The starting design was a 115-residue nanobody that sat against a helix and neighboring loops of its target, an RNA 2',3'-cyclic phosphodiesterase from Gammaproteobacteria. All structures and binding effects described here came from computation, not measurement.

Target sequence: MSEERYFFALWPDETVRYRLSTLAHTSEPGEGRRHNAKDLHMTLVFLGQIAPSQKRCIEDVADGIRGAPIELSIDRTGYWSRPRIFWASPGETPPALSQLVVDLNNGLTGCGHEPEERSYKPHVTLYRKARRVVPQQLAEPIVWQVNEFVLASSANPGSSGTRYQVLRRWALG

Starting nanobody sequence: QVQLQESGGGLVQAGGSLRLSCAVSGITVSEAFFYWYRQAPGKQRELVAIIMSRRYIAYADSAKGRFTISRDNTKNTVYLQMDNLKPEDTAVYYCNAESDDGEYWGQGTQVTVSS

Computed backbone of the complex, before any changes:
């Protein structure tokens, strides 16, 4: 039984994708499964499995979002030992990004989605099942101009070879 | 289905040159990202070069200025031109491809640089 999982995300353009993938390949944490370059993304809100009727509701919420464009400066890497992921992130969360996540979560409660209790921590997962790696500050930040957000899905989240699919895009600004 | 076959390795004197080839089948080289890695005895595998598009190529510090990665879409082949070789370049060299369907590795080709 295949069960799609849904999430809202920022999806890198070609240039940002190349730079993030190069960062992943040059970092080499010793162990772990590197995300495919074409799967690199920054999650906004994870939705999980949703019923077909809920999908229309969540898309209607996204239709109403009036967010500003976001400039991200991915300037560091890090490691979270509990999930064993190696990631890249901005040092400071842009206010427009925080507001987008808040607006999505607020609207999605009307679709039956319960927001995460933990504070939002923007990151791009580069490796899963990684060993501890010393966090680094990037000498040259990866600048990511964000003018849209997406709804994406995966067929088998958490399995080897998981592939994501961008389903819809919404403009910011 | 997807197969990567390296060739072009061998024994060469320090200061010499070799051209490695990675013949690709099952996908076209324009649809994937390609990497050269190497592994010396007793050491971890390390990145040498990256080619993701005509305009995006990157090299490890140890390779900059001496190695050139390229691809030939008509021959469906990725190359690593290695110039001014040093004994420290002695290793098994591996071709690696990253496509929508997954990641693939070749069997490797031995490069030995004598002093």
């Amino acid at each position: 039984m295949s069960e799609e999982r849904y999430f809202f995300a920022l999806w890198p353009d070609e240039t940002v994708r190349y730079r993030l993938s190069t960062l992943a390949h040059t970092s080499e944490p010793g162990e772990g499964r590197r995300h495919n370059a074409k799967d690199l993304h920054m999650t906004l809100v994870f939705l999980g499995q949703i019923a077909p009727s809920q999908k229309r509701c969540i898309e209607d919420v996204a239709d109403g979002i009036r967010g500003a464009p976001i400039e991200l400066s991915i300037d560091r890497t890090g490691y979270w030992s509990r999930p064993r992921i190696f990631w890249a992130s901005p040092g400071e969360t842009p206010p427009a990004l925080s507001q987008l996540v808040v607006d999505l979560n607020n609207g999605l409660t009307g679709c039956g989605h319960e927001p995460e209790e933990r504070s939002y921590k923007p990151h791009v997962t580069l490796y899963r099942k990684a060993r501890r790696v010393v966090p680094q500050q990037l000498a040259e930040p990866i600048v990511w101009q964000v003018n849209e957000f997406v709804l994406a899905s995966s067929a088998n989240p958490g399995s080897s070879g998981t592939r994501y699919q961008v389903l819809r895009r919404w403009a910011l600004g | 289905q997807v197969q990567l076959q390296e060739s072009g390795g061998g024994l060469v004197q320090a200061g010499g040159s070799l051209r490695l080839s990675c013949a690709v089948s099952g996908i076209t080289v324009s649809e994937a990202f390609f990497y050269w890695y190497r592994q010396a005895p007793g050491k971890q595998r390390e990145l040498v070069a990256i080619i993701m598009s005509r305009r995006y190529i990157a090299y490890a510090d140890s390779a900059k200025g001496r190695f050139t990665i390229s691809r030939d879409n008509t021959k469906n082949t990725v190359y690593l031109q290695m110039d001014n070789l040093k004994p420290e370049d002695t290793a098994v060299y591996y071709c690696n491809a990253e496509s929508d369907d997954g990641e693939y590795w070749g069997q490797g080709t031995q490069v030995t640089v004598s002093s």

Residues are numbered sequentially along each chain, not by an antibody scheme. The binder's CDR2 lay over target Tyr18, Ser21 and Thr22, while Tyr35 of CDR1 and the framework residues Tyr37 and Leu47 gathered around target His25. CDR3 ran along the target from Arg34 to Lys38, forming a salt bridge at each end. Every step began from the best design so far.

The first step put tyrosine in place of Met52, a CDR2 residue that rested against target Tyr18 and Ser21. The target was predicted to find this variant a looser partner. It could not be placed with confidence, so its contacts were unknown, but a rigid ring may have fitted poorly where flexible methionine could follow the helix surface.

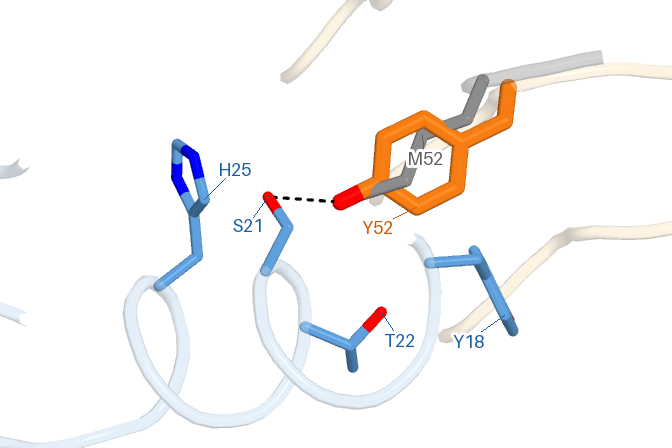
Tyrosine (orange) in place of binder Met52 (gray), with target Tyr18, Ser21, Thr22 and His25 in blue. Dashes in these pictures mark polar contacts in a single prediction; some don't hold up in repeat predictions, and the text doesn't count them.

Next came tryptophan in place of Phe33, which reached from CDR1 to target Ala37 and Lys38. The computed outcome was a less stable complex. No reliable pose emerged; possibly the double ring needed more room than this site offered.

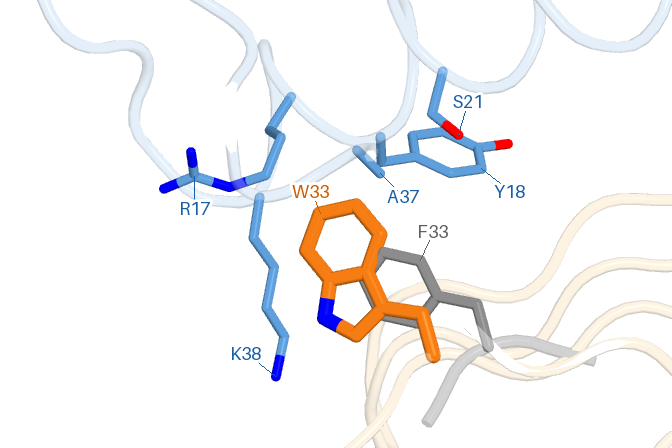
Tryptophan in place of binder Phe33, with target Arg17, Tyr18, Ser21, Ala37 and Lys38.

In CDR3, aspartate was tried in place of Ser99, whose backbone formed a hydrogen bond with target Asn36. Introducing it brought a predicted decline in binding and left the pose uncertain. A backbone bond requires no particular side chain, so the contacts did not explain the decline.

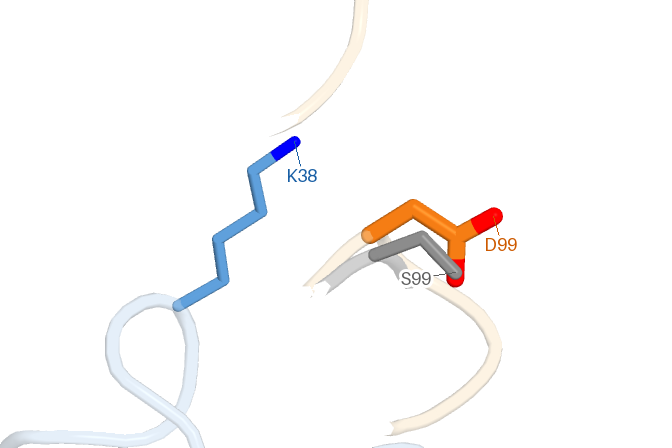
Aspartate in place of binder Ser99, with target Lys38.

The following step put lysine in place of Tyr56, a CDR2 residue lying against target Tyr18. The modelled verdict for binding was impairment. The new contacts could not be established, though a flexible, charged chain would plausibly cover the target's ring less well than another aromatic ring did.

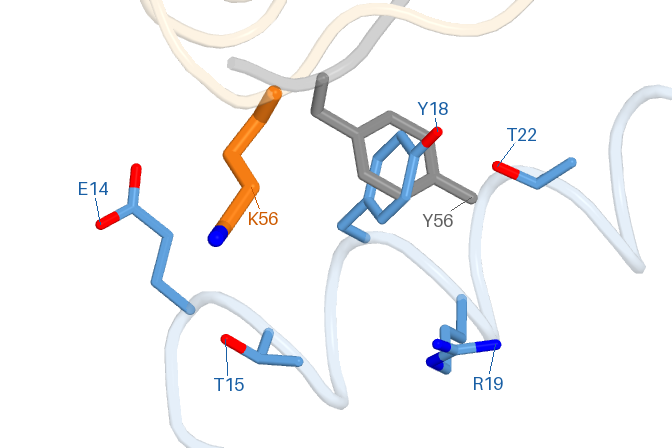
Lysine in place of binder Tyr56, with target Glu14, Thr15, Tyr18, Arg19 and Thr22.

Two CDR3 substitutions then came together: tyrosine in place of Glu98 and histidine in place of Ser99. Glu98 had touched target Asn36 and hydrogen-bonded to the backbone of Ala37, beside Ser99's backbone bond to Asn36. The pair probably impaired binding, according to the prediction. With no dependable pose, neither substitution could be singled out.

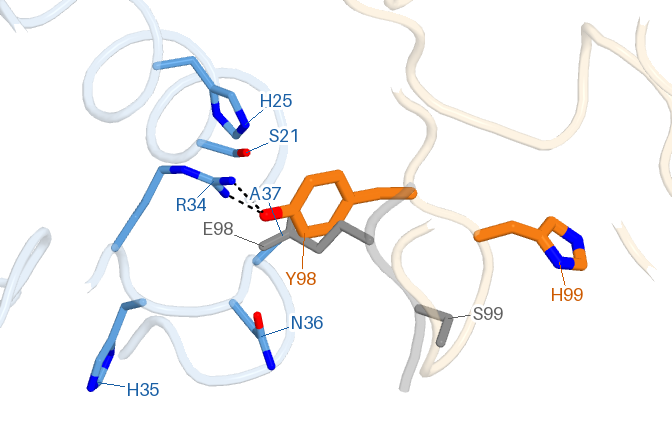
Tyrosine and histidine in place of binder Glu98 and Ser99, with target Ser21, His25 and Arg34 through Ala37.

Tyrosine alone was then put in place of Ser99, the binder's backbone link to target Asn36. The target was expected to find this a looser partner. Its placement was unresolved, but the results with aspartate and tyrosine suggested that the loop disliked both negative charge and a large ring here.

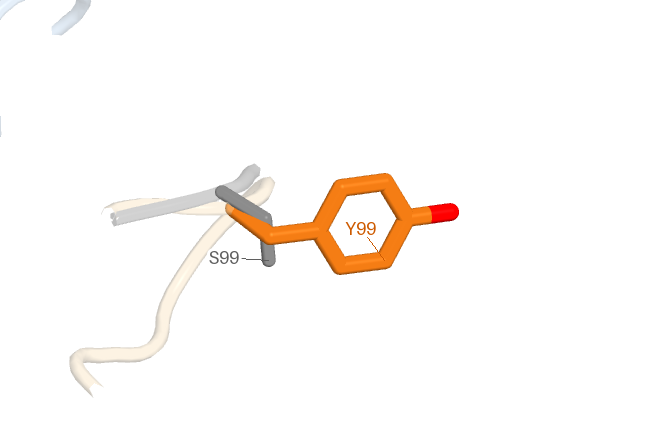
Tyrosine in place of binder Ser99, with no target residue near enough to draw.

Arginine in place of Glu98 reversed the charge of the binder residue that met target Asn36 and Ala37. The predicted outcome was a destabilized complex, with no trustworthy pose. Arginine's side chain cannot accept a hydrogen bond as glutamate's can, and it may also have been repelled by target Arg34. The starting design remained the best design so far.

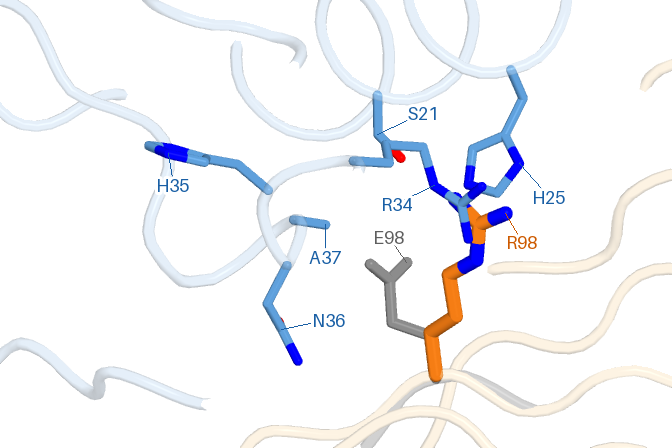
Arginine in place of binder Glu98, laid onto the earlier design's pose, with target Ser21, His25 and Arg34 through Ala37.

Another step combined phenylalanine in place of Ser53 in CDR2 with tyrosine in place of Asp101 in CDR3. Neither old residue had kept steady contact with the target. Introducing the pair gave a predicted improvement in binding, and both were carried forward. Phe53 lay against target Glu14, while Tyr101 only grazed target Ser160 and Gly161. The rings may have extended the interface at its edges, but this step could not divide the credit.

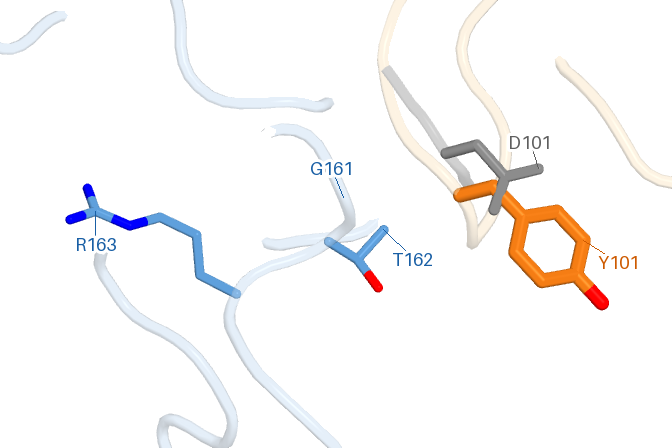
Tyrosine in place of binder Asp101, with target Gly161, Thr162 and Arg163.

On that background, leucine went in place of Tyr56, which by now touched target Glu14, Thr15 and Tyr18 and hydrogen-bonded to Thr15. The computed verdict was impaired binding. Leucine kept only the contact with Tyr18. Taken with the lysine result, this suggested that the site favored tyrosine's broad ring and hydroxyl.

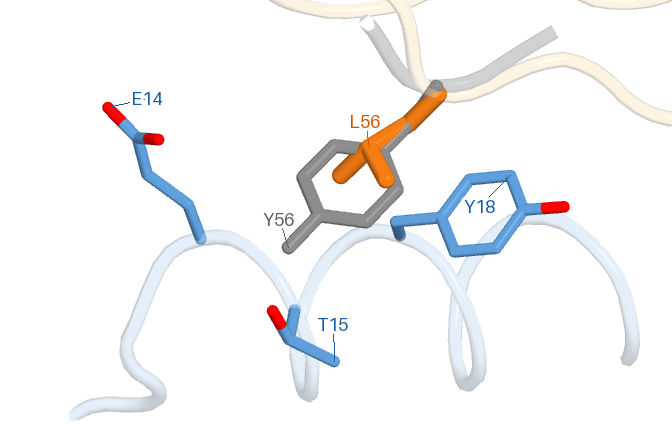
Leucine in place of binder Tyr56, with target Glu14, Thr15 and Tyr18.

Histidine in place of Tyr35 was then paired with tryptophan in place of Asn96. Binder Tyr35 had hydrogen-bonded to target Ser21 and His25 and leaned on the latter, whereas Asn96 in CDR3 had only brushed target His25 and Arg34. By the prediction, the pair probably impaired binding severely. No pose was convincing. Shorter histidine may have missed the hydrogen bonds, tryptophan may have crowded the site, or both.

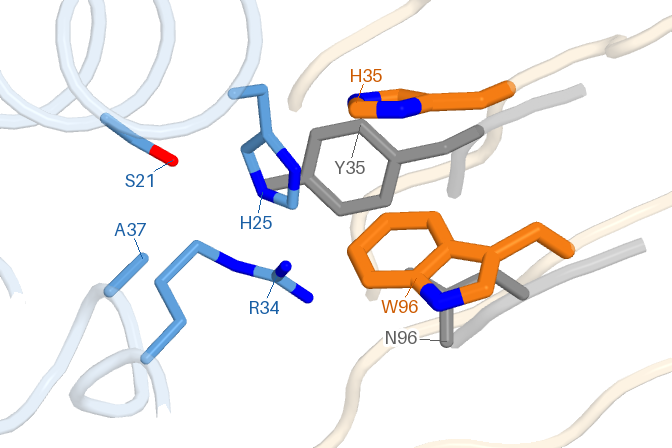
Histidine and tryptophan in place of binder Tyr35 and Asn96, with target Ser21, His25, Arg34 and Ala37.

Threonine was next put in place of Phe53, the CDR2 ring resting on target Glu14. The target was predicted to find the result a looser partner. The pose was uncertain, but threonine, like the original serine, was perhaps too short to cover the carbon atoms of the glutamate side chain.

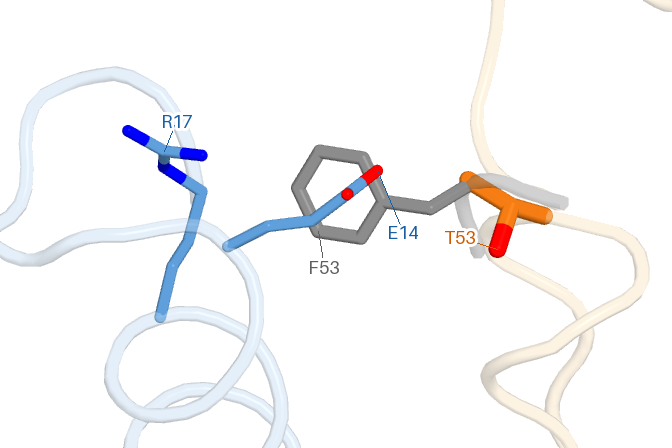
Threonine in place of binder Phe53, with target Glu14 and Arg17.

Threonine was also tried in place of Ser99, still bonded through its backbone to target Asn36. The modelled outcome was a more stable complex, making this the best design so far. Thr99 kept the bond, and binder Met52 gained a contact with target Arg17. Unlike aspartate, histidine or tyrosine, threonine preserves a small, neutral hydroxyl side chain, and its branching may have steadied the loop.

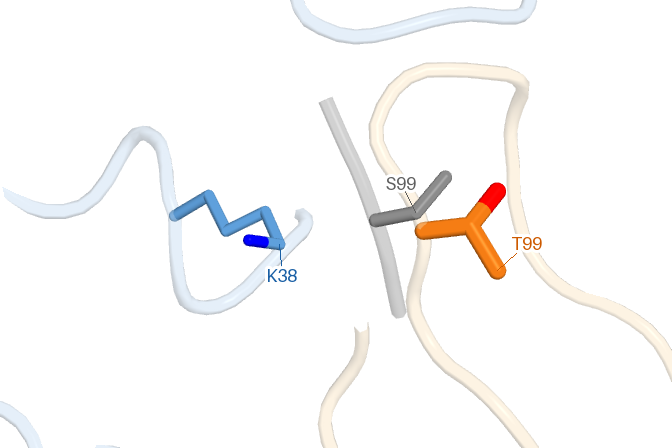
Threonine in place of binder Ser99, with target Lys38.

With Thr99 retained, threonine again went in place of Phe53, which still touched target Glu14. Introducing it produced a large decline in predicted binding. There was again no reliable pose, but the change in CDR3 had apparently not made the ring dispensable.

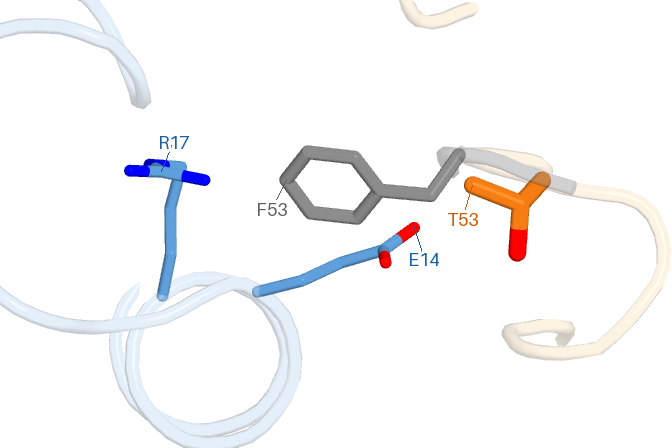
Threonine in place of binder Phe53, beside target Glu14 and Arg17.

The next step put histidine in place of Ala58, a CDR2 residue in contact with target Tyr18. The predicted verdict for binding was improvement, and His58 joined the best design so far. It kept Tyr18 and also reached target Thr22, one helical turn along, so the ring likely filled space that a methyl group had left open.

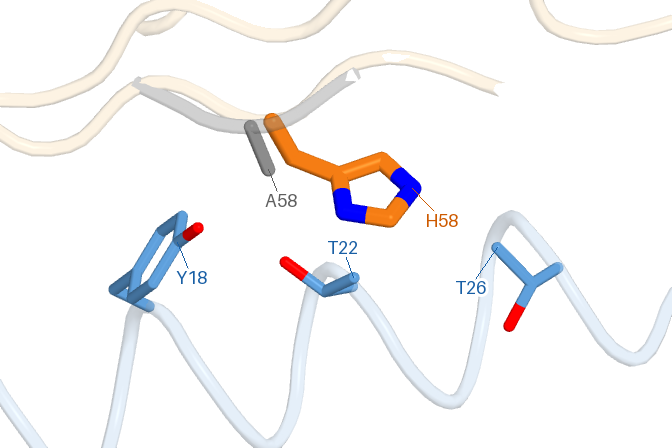
Histidine in place of binder Ala58, with target Tyr18, Thr22 and Thr26.

In this design, threonine was tested in place of Phe53, which now lay against both Glu14 and Arg17 of the target. The computation indicated that this probably weakened binding greatly. Thr53 scarcely reached Glu14, and distant contacts went too: binder Glu31 lost a backbone hydrogen bond to target Lys38, Phe33 parted from the same lysine, and Glu98 lost a salt bridge to target Arg34. Phe53 may therefore have helped seat the whole nanobody.

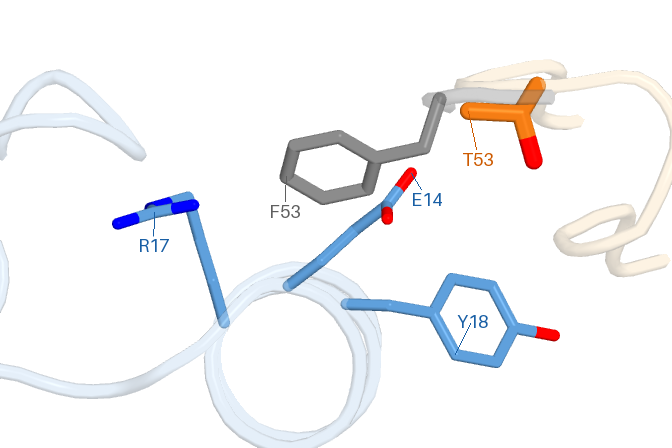
Threonine in place of binder Phe53, with target Glu14, Arg17 and Tyr18.

Serine then went in place of Thr28, a CDR1 residue with no lasting target contact. The target was expected to find this an essentially unchanged partner, and the substitution was not kept. Serine made no steady contact either, as seemed reasonable for a conservative change outside the interface.

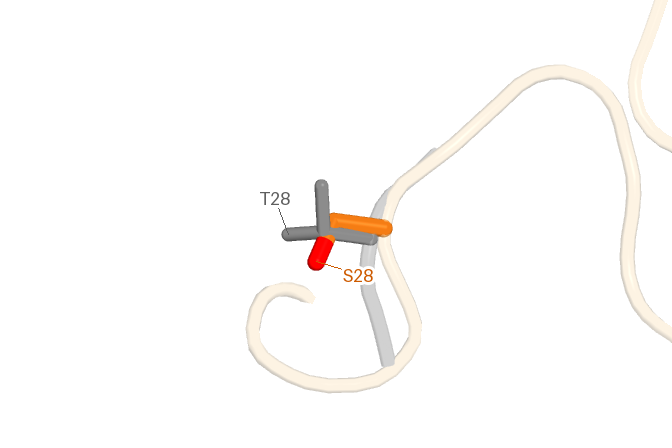
Serine in place of binder Thr28, with no target residue near enough to draw.

Serine was also put in place of Tyr35, the binder's hydrogen-bond partner for target Ser21 and His25. The computed outcome was a destabilized complex. Ser35 made neither bond and only skimmed His25. Binder Phe33 lost a contact with target Arg17, while binder Ile50 and Asp100 gained contacts with target His25 and Thr162, respectively. The hydroxyl apparently needed tyrosine's ring to carry it within reach.

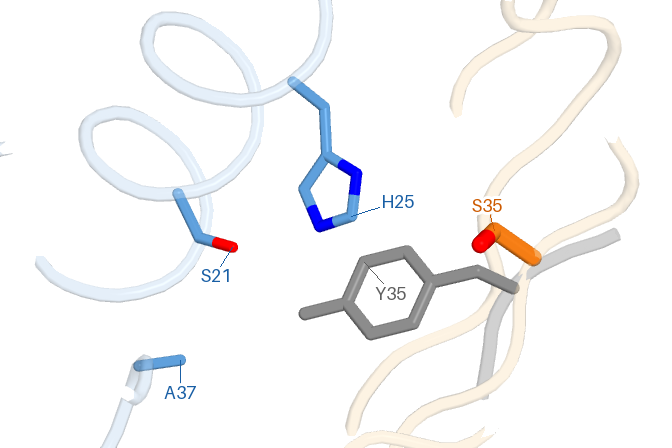
Serine in place of binder Tyr35, with target Ser21, His25 and Ala37.

In CDR3, tyrosine went in place of Glu103, which had formed a salt bridge with target Arg34. Introducing it led to a decline in modelled binding. Tyr103 hydrogen-bonded to the target backbone at Arg34 and Asn36, and binder Ile50 and Asp100 again picked up target His25 and Thr162. However, binder Glu31, Phe33 and Tyr35 lost their respective links to target Lys38, Arg17 and Ser21. The new contacts seemingly could not repay those losses and the missing charge pair.

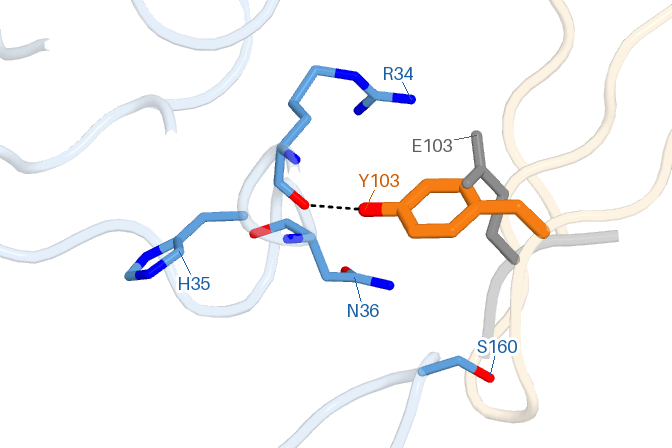
Tyrosine in place of binder Glu103, with target Arg34, His35, Asn36 and Ser160.

The best design overall carried phenylalanine in place of Ser53, histidine in place of Ala58, threonine in place of Ser99 and tyrosine in place of Asp101. It was predicted to bind far better than the start, with a confidently modelled interface.

Final nanobody sequence: QVQLQESGGGLVQAGGSLRLSCAVSGITVSEAFFYWYRQAPGKQRELVAIIMFRRYIHYADSAKGRFTISRDNTKNTVYLQMDNLKPEDTAVYYCNAETDYGEYWGQGTQVTVSS

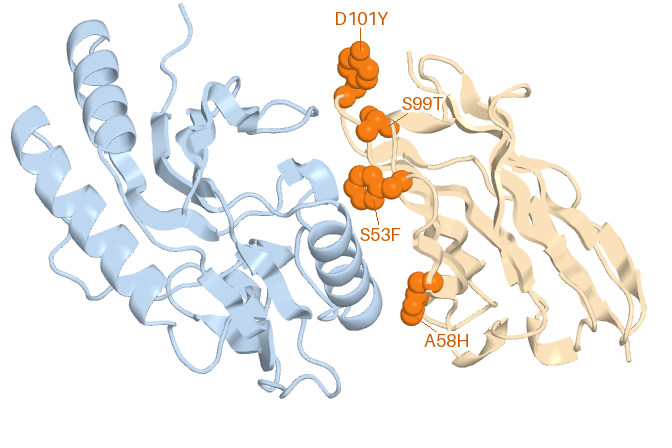
The whole final complex, with the target pale blue, the binder pale orange and the side chains that differ from the start as orange spheres.

Along the target helix from Glu14 to His25, the predictions favored rings with enough reach: binder Phe53 over Glu14 and Arg17, Tyr56 at Thr15 and Tyr18, His58 across Tyr18 and Thr22, and Tyr35 bonding to Ser21 and His25. At the basic stretch from Arg34 to Lys38, they favored glutamates at binder positions 98 and 103, both paired with Arg34, and a small, neutral threonine at 99. Binder Asp100 paired with Lys38 but was never varied, and Tyr101 was never tested alone. The predictions argued against shrinking Tyr35 or Phe53, removing the ring at 56, giving up either glutamate, or placing aspartate or tyrosine at 99. Nor did they favor bulk everywhere, since phenylalanine at 33 and flexible methionine at 52 both fared better than their larger replacements.